# Reshaping an antibody against an SCP2 domain protein

The target is an SCP2 domain-containing protein from Actinomycetota. Its site is a mostly helical surface with adjoining loops, mixing hydrophobic and charged side chains.

Target sequence: MNDTRTIQFRVVMAKNDERVDGPDDADTVATIAKADAAMDPTVAFMRGKLKITGPTGPLFDALSSGRAAEVIARLLAG

Starting antibody Fv: VH: EVQLVESGGGLVQPGGSLRLSCAASGFTFSALESHWVRQAPGKGLEWVASIIIIFNKMYYADSVKGRFTISADTSKNTAYLQMNSLRAEDTAVYYCARTYGDKEVVFTFKYWGQGTLVTVSS VL: DIQMTQSPSSLSASVGDRVTITCRASQSIDNDLAWYQQKPGKAPKLLIYSASSLQSGVPSRFSGSRSGTDFTLTISSLQPEDFATYYCQQTYTAPLTFGQGTKVEIK

Modelled complex:
Amino acid sequence: MNDTRTIQFRVVMAKNDERVDGPDDADTVATIAKADAAMDPTVAFMRGKLKITGPTGPLFDALSSGRAAEVIARLLAG
Amino acid sequence: EVQLVESGGGLVQPGGSLRLSCAASGFTFSALESHWVRQAPGKGLEWVASIIIIFNKMYYADSVKGRFTISADTSKNTAYLQMNSLRAEDTAVYYCARTYGDKEVVFTFKYWGQGTLVTVSS
Amino acid sequence: DIQMTQSPSSLSASVGDRVTITCRASQSIDNDLAWYQQKPGKAPKLLIYSASSLQSGVPSRFSGSRSGTDFTLTISSLQPEDFATYYCQQTYTAPLTFGQGTKVEIK
């Protein structure tokens, strides 16, 4: 199945300081704190550290493909 | 009642191959993690491989990367370990382990099979 | 890789004794530590998960605690059936690693 739904990633660096990748009107928004952002994103999700709003499909695709790891690492690095 | 049953162990020459199976029963199809842990005779426990089934995400110990492949068939509720290019140091009892669902037990080996012996010898 | 240093490697104790086994992680692993019991010829059995949570069906004489990167398994009153080898395992990240084990012998 081709999933045309979109995803935004957020890394919360500090209070009122988030680094963001993806459209602001994304179907799914995935958020992780800076302290957890170096963790394997699949593990972070299973532990409840990578949190989402919206449908799960876009996140699961991004975890499976490795894109979630690439985006979160880029955001963490700045 | 959850049961895990390993099979496929045996005697094999160095360089040979074996495929281990771990058939699971007694729980729902939502088991998230399947693992292989081995124990050489008289030695401690060594983690070998893990799969997070719903993401098809695999992890391997350095000692087996490139030689072993973990997989799962959810329709049969069975996990596999394909072992190629076997070496004498791979001789061990191989246990399968599974856990599911709970964030507090991620990577924790809650259910164990009885083990299957793999002997790699000339 | 995270090394788990377990001590002692073996100990002897009498029925009724309080037994303490320690495991130190080479880096912070939060509470992501499990303890297992293994009897000869048997698969390991989960005792403690998340450093201090008792697995269902495990007797209450077993407990786990953490101080920083030091983790402790305590058997409050050793019973004859507690003769076994005990392993800690960090559950924090792959590669998953075990301590080398502690053999508990009953005098």
């Amino acid at each position: 199945m081709n999933d045309t739904r979109t995803i935004q990633f957020r890394v919360v660096m500090a209070k009122n300081d988030e680094r963001v990748d993806g459209p602001d009107d994304a179907d799914t928004v995935a958020t992780i704190a800076k302290a957890d952002a170096a963790m394997d994103p699949t593990v972070a999700f299973m532990r409840g550290k990578l949190k989402i709003t919206g449908p799960t499909g876009p996140l699961f695709d991004a975890l499976s493909s490795g894109r979630a790891a690439e985006v979160i690492a880029r955001l963490l690095a700045g | 009642e959850v049961q895990l049953v390993e099979s496929g162990g045996g005697l094999v020459q160095p360089g040979g191959s074996l495929r281990l199976s771990c058939a699971a029963s007694g729980f729902t199809f939502s088991a998230l993690e399947s693992h292989w842990v081995r124990q050489a005779p008289g030695k401690g426990l060594e983690w070998v491989a893990s799969i997070i089934i719903i993401f098809n995400k695999m992890y391997y110990a350095d000692s087996v990367k490139g030689r072993f492949t973990i997989s799962a068939d959810t329709s049969k509720n069975t996990a596999y370990l394909q072992m190629n290019s076997l070496r004498a140091e791979d001789t061990a009892v191989y246990y399968c382990a599974r856990t599911y669902g709970d964030k507090e037990v991620v990577f924790t080996f809650k259910y164990w099979g009885q083990g299957t012996l793999v002997t790699v010898s000339s | 890789d995270i090394q788990m240093t377990q001590s002692p490697s073996s100990l002897s104790a009498s029925v009724g004794d309080r037994v303490t086994i320690t495991c130190r992680a080479s880096q912070s692993i939060d509470n992501d530590l499990a303890w297992y019991q293994q009897k000869p010829g048997k698969a390991p059995k989960l005792l403690i998960y998340s450093a201090s949570s008792l697995q269902s069906g495990v007797p209450s004489r077993f407990s786990g605690s953490r101080s920083g990167t030091d983790f402790t398994l305590t058997i409050s009153s050793l019973q004859p059936e507690d003769f076994a080898t005990y392993y800690c395992q960090q559950t924090y990240t792959a590669p998953l690693t075990f301590g080398q084990g502690t053999k508990v012998e009953i005098k």

All structures and outcomes here come from computer predictions, and none has been checked by experiment. Numbering runs sequentially along each chain, and VH or VL marks the antibody's residues. Each variant is compared with the baseline, the best design so far.

## VH Phe107 to Trp

VH Phe107 rests against target Val43, so what does a larger ring do? Predicted binding is reduced. Trp still meets Val43, leaving the drop unexplained, and Phe stays.

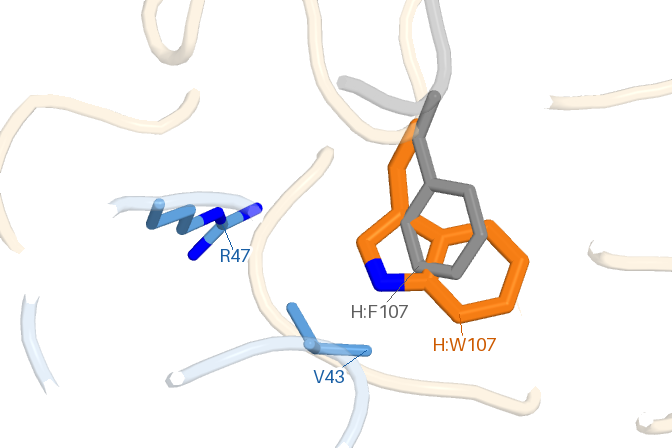
VH Phe107 to Trp near target Val43 and Arg47, with the old side chain gray, the new one orange and target residues blue. Here and below, any dashes link polar atoms that lie close in one sampled model; some don't hold up in repeat predictions, and the text doesn't count them.

## VH Phe55 to Tyr, Lys57 to Asn and Tyr59 to Phe

VH Phe55 nestles among target Thr42, Phe45, Phe60 and Leu63, VH Lys57 grazes Asp40 and Thr42, and VH Tyr59 hydrogen-bonds to Asp40. What if all three change?

The variant scores far below the baseline and cannot be placed reliably. A hydroxyl entering a hydrophobic patch, or one taken from Asp40, could be responsible.

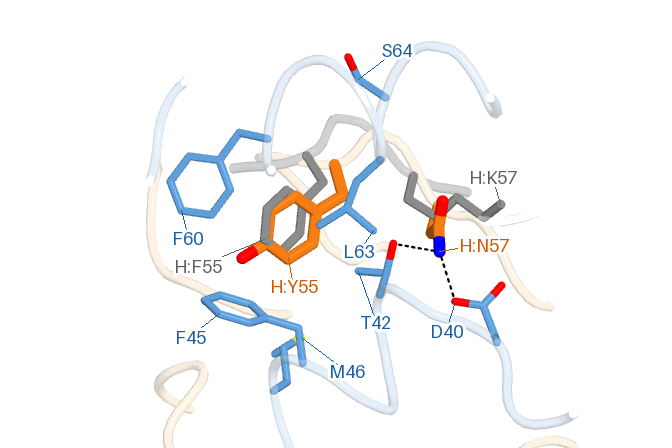
VH Phe55 to Tyr and Lys57 to Asn near target Asp40, Thr42, Phe45, Phe60 and Leu63.

## VH Phe55 to Arg and VL Tyr92 to Glu

VH Phe55 covers that hydrophobic patch, while the VL Tyr92 backbone hydrogen-bonds to target Arg47. How do charged replacements fare?

Computed binding goes down sharply, with no dependable pose. Burying Arg among nonpolar groups is probably costly, though either change may contribute.

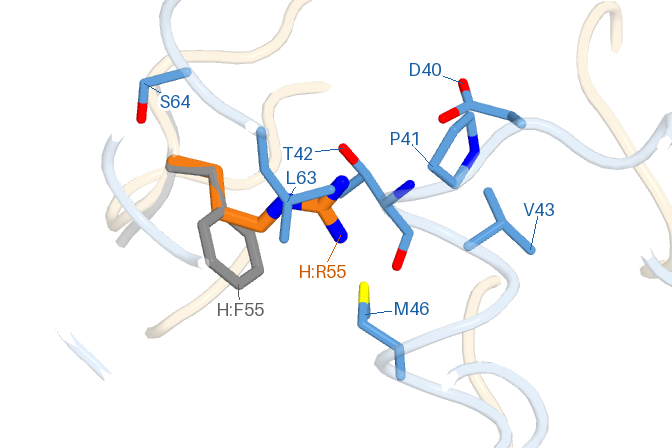
VH Phe55 to Arg, overlaid on the baseline pose, near target Thr42, Met46 and Leu63.

## VH Tyr59 to Leu, Val106 to Tyr and Phe107 to Ile

VH Tyr59 bonds to target Asp40, VH Val106 lies against Met46 and Arg47, and VH Phe107 meets Val43. What comes of exchanging aromatic and aliphatic side chains?

Predicted affinity is lower. The pose is too uncertain to single out a cause, and the starting design remains the baseline.

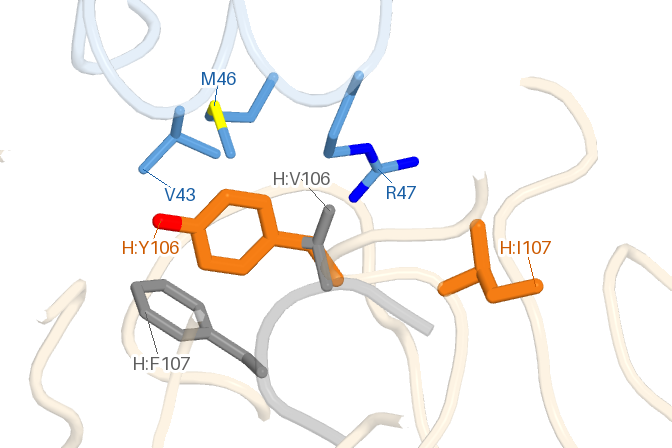
VH Val106 to Tyr and Phe107 to Ile near target Val43, Met46 and Arg47.

## VH Glu33 to Thr, VL Asp32 to Tyr and VL Thr93 to Asn

VH Glu33 touches target Met46, VL Asp32 forms a salt bridge with Arg47, and VL Thr93 has no stable contact. What does replacing them do?

Predicted binding is improved, and all three changes enter the baseline. VL Tyr32 lies against target Met39 and Arg47. VL Asn93 touches Met39 and hydrogen-bonds to the backbone of Ala38 and Asp40. VH Thr33 makes no lasting contact, but VH Leu32 and Phe55 now reach target Met46, and VH Val106 trades packing against Arg47 for a backbone hydrogen bond. The new hold on the target loop plausibly outweighs the lost salt bridge, although no change is isolated.

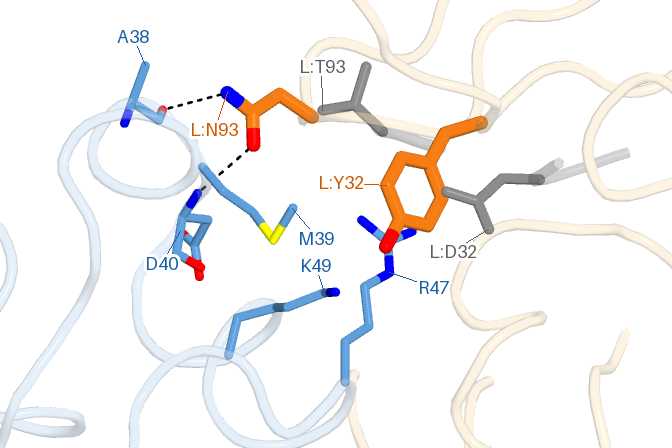
VL Asp32 to Tyr and Thr93 to Asn near target Ala38, Met39, Asp40 and Arg47.

## VL Tyr32 to Arg and Asn93 to Val

Both residues touch target Met39, with VL Tyr32 also meeting Arg47 and VL Asn93 bonding to the loop backbone. How do Arg and Val compare?

Predicted affinity is much lower, and the pose is unresolved. Arg may repel target Arg47, and the Val side chain cannot hydrogen-bond.

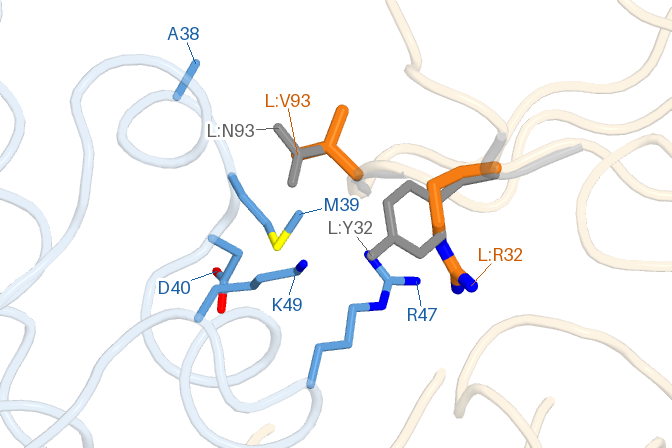
VL Tyr32 to Arg and Asn93 to Val, overlaid on the baseline pose, near target Met39, Asp40 and Arg47.

## VH Tyr59 to Phe and VL Asn93 to Asp

VH Tyr59 hydrogen-bonds to target Asp40, and VL Asn93 to the backbone of Ala38 and Asp40. What happens with similar shapes but different chemistry?

The pair is predicted to impair binding. VH Phe59 keeps only its packing, and VL Asp93 merely brushes the loop. VH Lys57 gains a salt bridge to Asp40, but VL Tyr32 loses Met39 and VH Val106 its bond to Arg47. The missing hydrogen bonds are a likely cause.

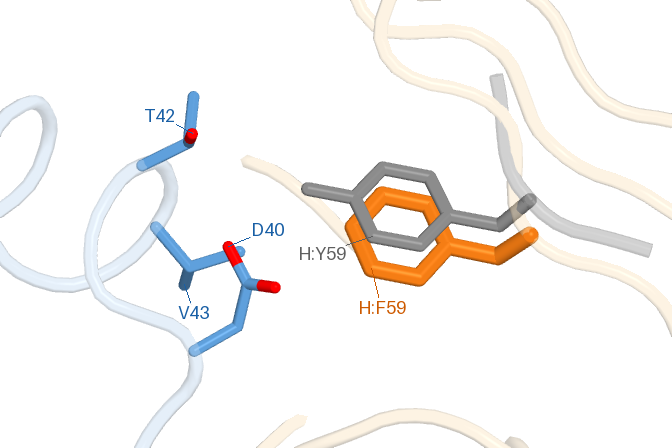
VH Tyr59 to Phe near target Asp40, Thr42 and Val43.

## VL Tyr92 to Glu

VL Tyr92 now leans on target Met39 while its backbone bonds to Arg47. What does Glu do alone?

Computed binding goes down steeply. The backbone bond survives, but VL positions 92 and 32 both lose Met39. The bonds from VL Asn93 to Ala38 and from VH Val106 to Arg47 also disappear, suggesting that the ring supports a wider network.

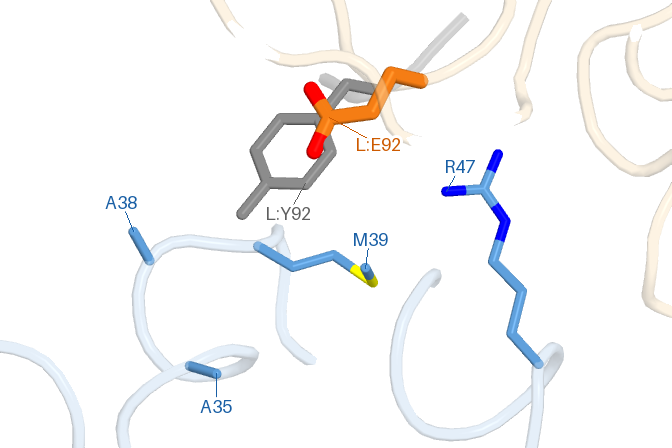
VL Tyr92 to Glu near target Ala35, Ala38, Met39 and Arg47.

## VH Lys57 to Arg and Phe107 to Met

VH Lys57 only skims target Asp40, Thr42 and Leu63, and VH Phe107 sits on Val43. What do a longer cation and a flexible hydrophobe bring?

This variant scores above the baseline and replaces it. VH Arg57 settles against Thr42 and Ser64, VH Met107 keeps Val43, and VH Ile52 gains Thr42, while VH Phe55 loses Met46. Closer packing around target Thr42 may help, but the credit cannot be divided.

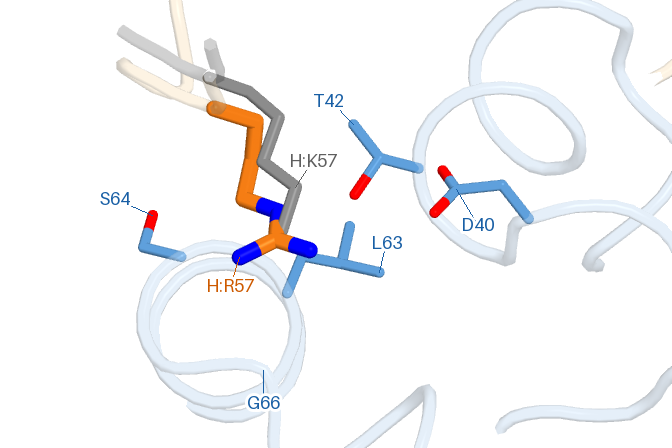
VH Lys57 to Arg near target Asp40, Thr42, Leu63 and Ser64.

## VH Leu32 to Met

VH Leu32 contacts target Met46, so how does an unbranched hydrophobe compare? Predicted binding is essentially unchanged. Met makes the same contact and apparently serves equally well, so Leu stays.

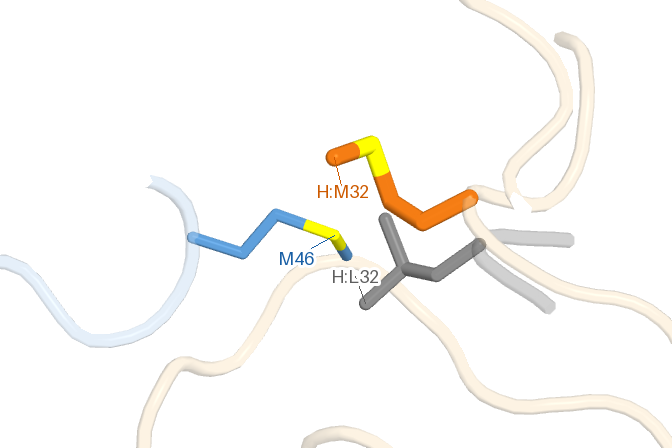
VH Leu32 to Met beside target Met46.

## VL Tyr32 to Glu

VL Tyr32 lies against target Met39 and Arg47. What does an acid do there?

Predicted binding is greatly reduced, and no trustworthy pose emerges. Glu could in principle pair with Arg47, as the original Asp does, but aromatic packing seems to matter more.

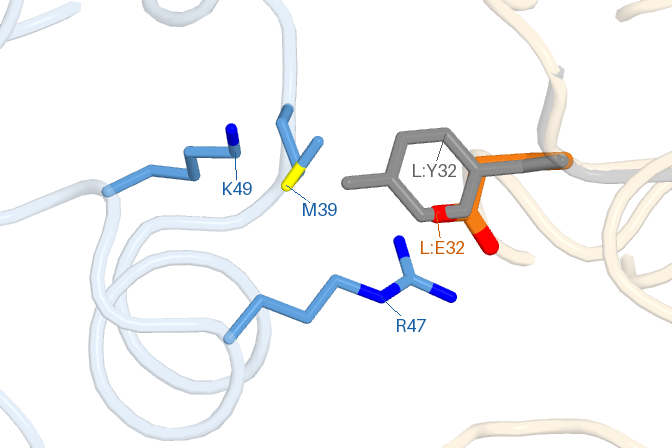
VL Tyr32 to Glu, overlaid on the baseline pose, near target Met39, Arg47 and Lys49.

## VH Leu32 to Phe and Val106 to Tyr

Both residues touch target Met46, and the VH Val106 backbone bonds to Arg47. What if both become aromatic?

The variant scores far below the baseline. VH Tyr106 retains those contacts, but VH Phe32 loses Met46 and the antibody shifts. VH Phe55 and Arg57 let go of target Ser64, and VL Tyr92 loses its bond to Arg47. Added bulk may be displacing the antibody.

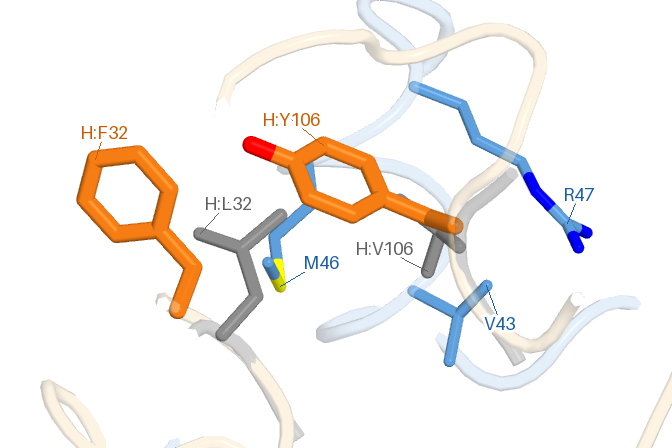
VH Val106 to Tyr and Leu32 to Phe near target Val43, Met46 and Arg47.

## VL Asn93 to Arg

VL Asn93 touches target Met39 and bonds to the backbone on either side. How does a long, charged side chain fare?

Predicted affinity is far lower, with no reliable placement. Arg probably cannot reproduce the compact amide's hydrogen-bond geometry.

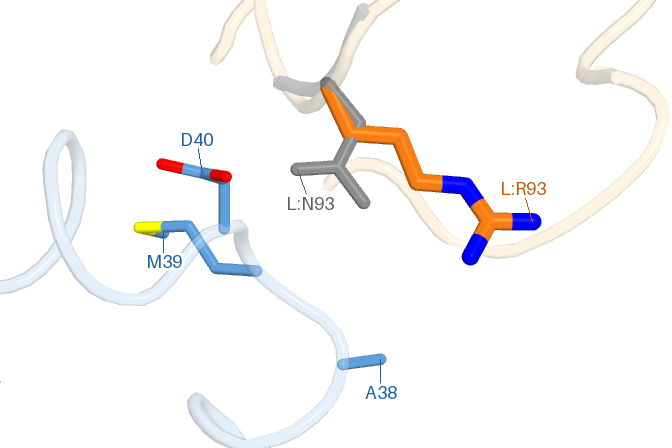
VL Asn93 to Arg, overlaid on the baseline pose, near target Ala38, Met39 and Asp40.

## VH Phe55 to Thr, Arg57 to His and Tyr59 to Phe

VH Phe55 occupies the hydrophobic patch, VH Arg57 meets target Thr42 and Ser64, and VH Tyr59 bonds to Asp40. What follows when each gets smaller?

Computed binding goes down heavily, and the pose is uncertain. Lost hydrophobic coverage and the missing VH Tyr59 hydroxyl are both plausible causes.

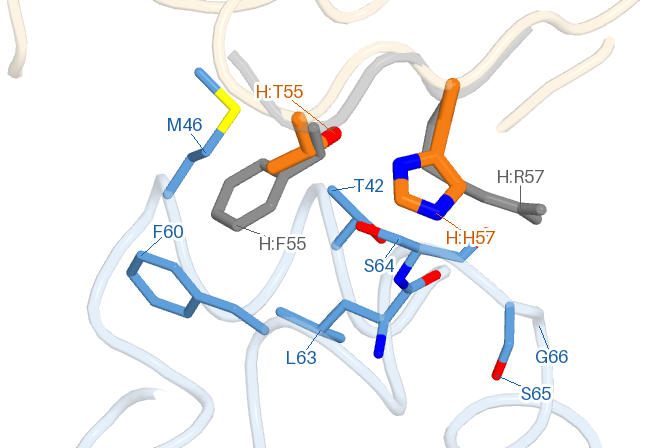
VH Phe55 to Thr and Arg57 to His, overlaid on the baseline pose, near target Thr42, Phe60, Leu63 and Ser64.

## VH Met107 to Phe, VH Lys110 to Ala and VL Tyr92 to Leu

VH Met107 touches target Val43, and VH Lys110 has no consistent contact. VL Tyr92 rests on Ala38 and Met39 and hydrogen-bonds to the Met39 backbone and to Arg47. What does this combination do?

It is predicted to impair binding. VH Phe107 keeps Val43, VH Ala110 adds no contact, and VL Leu92 retains only its backbone bond to Arg47. VH Arg57 exchanges Ser64 for an Asp40 salt bridge, and VH Lys103 leaves Arg47. Losing the tyrosine's loop contacts may contribute, as with Glu earlier.

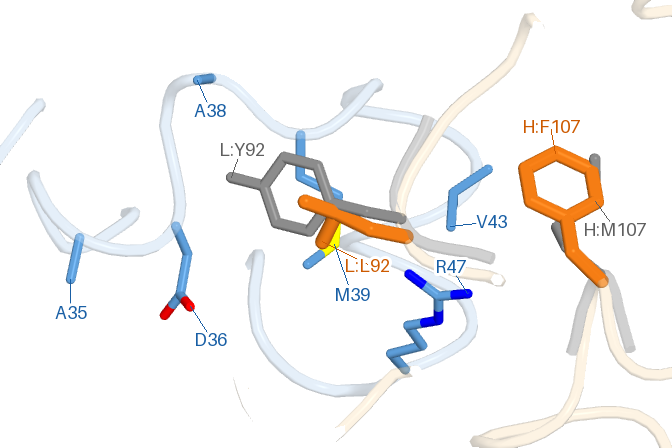
VL Tyr92 to Leu and VH Met107 to Phe near target Ala38, Met39, Val43 and Arg47.

## VH Thr33 to Glu

VH Thr33 has no steady partner on the target. What does restoring the original Glu do?

Predicted affinity is higher, and the change is kept. Glu again touches target Met46, probably through its longer reach. A favorable group of changes can thus include one worth undoing.

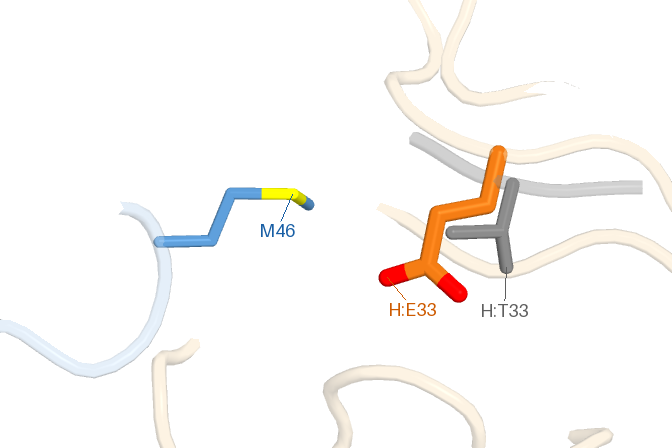
VH Thr33 to Glu beside target Met46.

## The resulting design

That variant is the best overall: VH: EVQLVESGGGLVQPGGSLRLSCAASGFTFSALESHWVRQAPGKGLEWVASIIIIFNRMYYADSVKGRFTISADTSKNTAYLQMNSLRAEDTAVYYCARTYGDKEVVMTFKYWGQGTLVTVSS VL: DIQMTQSPSSLSASVGDRVTITCRASQSIDNYLAWYQQKPGKAPKLLIYSASSLQSGVPSRFSGSRSGTDFTLTISSLQPEDFATYYCQQTYNAPLTFGQGTKVEIK

It carries VH Lys57 to Arg, VH Phe107 to Met, VL Asp32 to Tyr and VL Thr93 to Asn. It scores far above the start, with moderate confidence in the predicted interface.

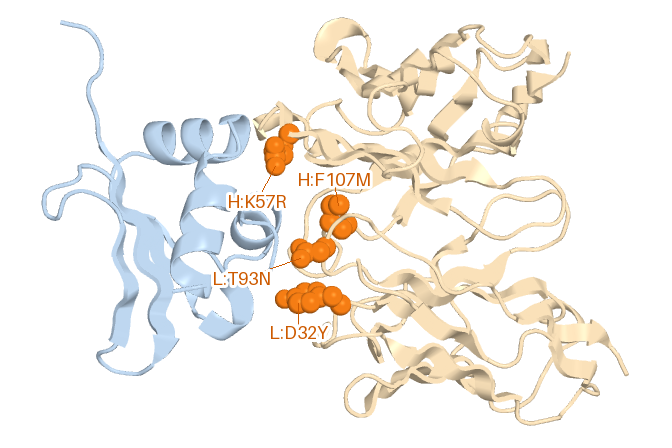
The whole final complex, with the target pale blue, the antibody pale orange and side chains that differ from the start as orange spheres.

## What this target wants

Around target Met39 and Arg47, the predictions favor tyrosines at VL 32 and 92, plus a compact amide at VL 93 to hydrogen-bond the loop backbone. Single changes to Glu at either tyrosine, or to Arg at VL 93, sharply reduce predicted binding.

The favored design also places VH Phe55 on the hydrophobic patch, VH Tyr59 at target Asp40, VH Arg57 against Thr42 and VH Met107 against Val43, though this evidence comes mostly from combined changes. Around target Met46, the predictions prefer Glu to Thr at VH 33 and accept Leu or Met at VH 32. They disfavor aromatic bulk at VH 32 and 106 together, Trp at VH 107, and every tested combination that makes VH 55 more polar or removes the VH 59 hydroxyl.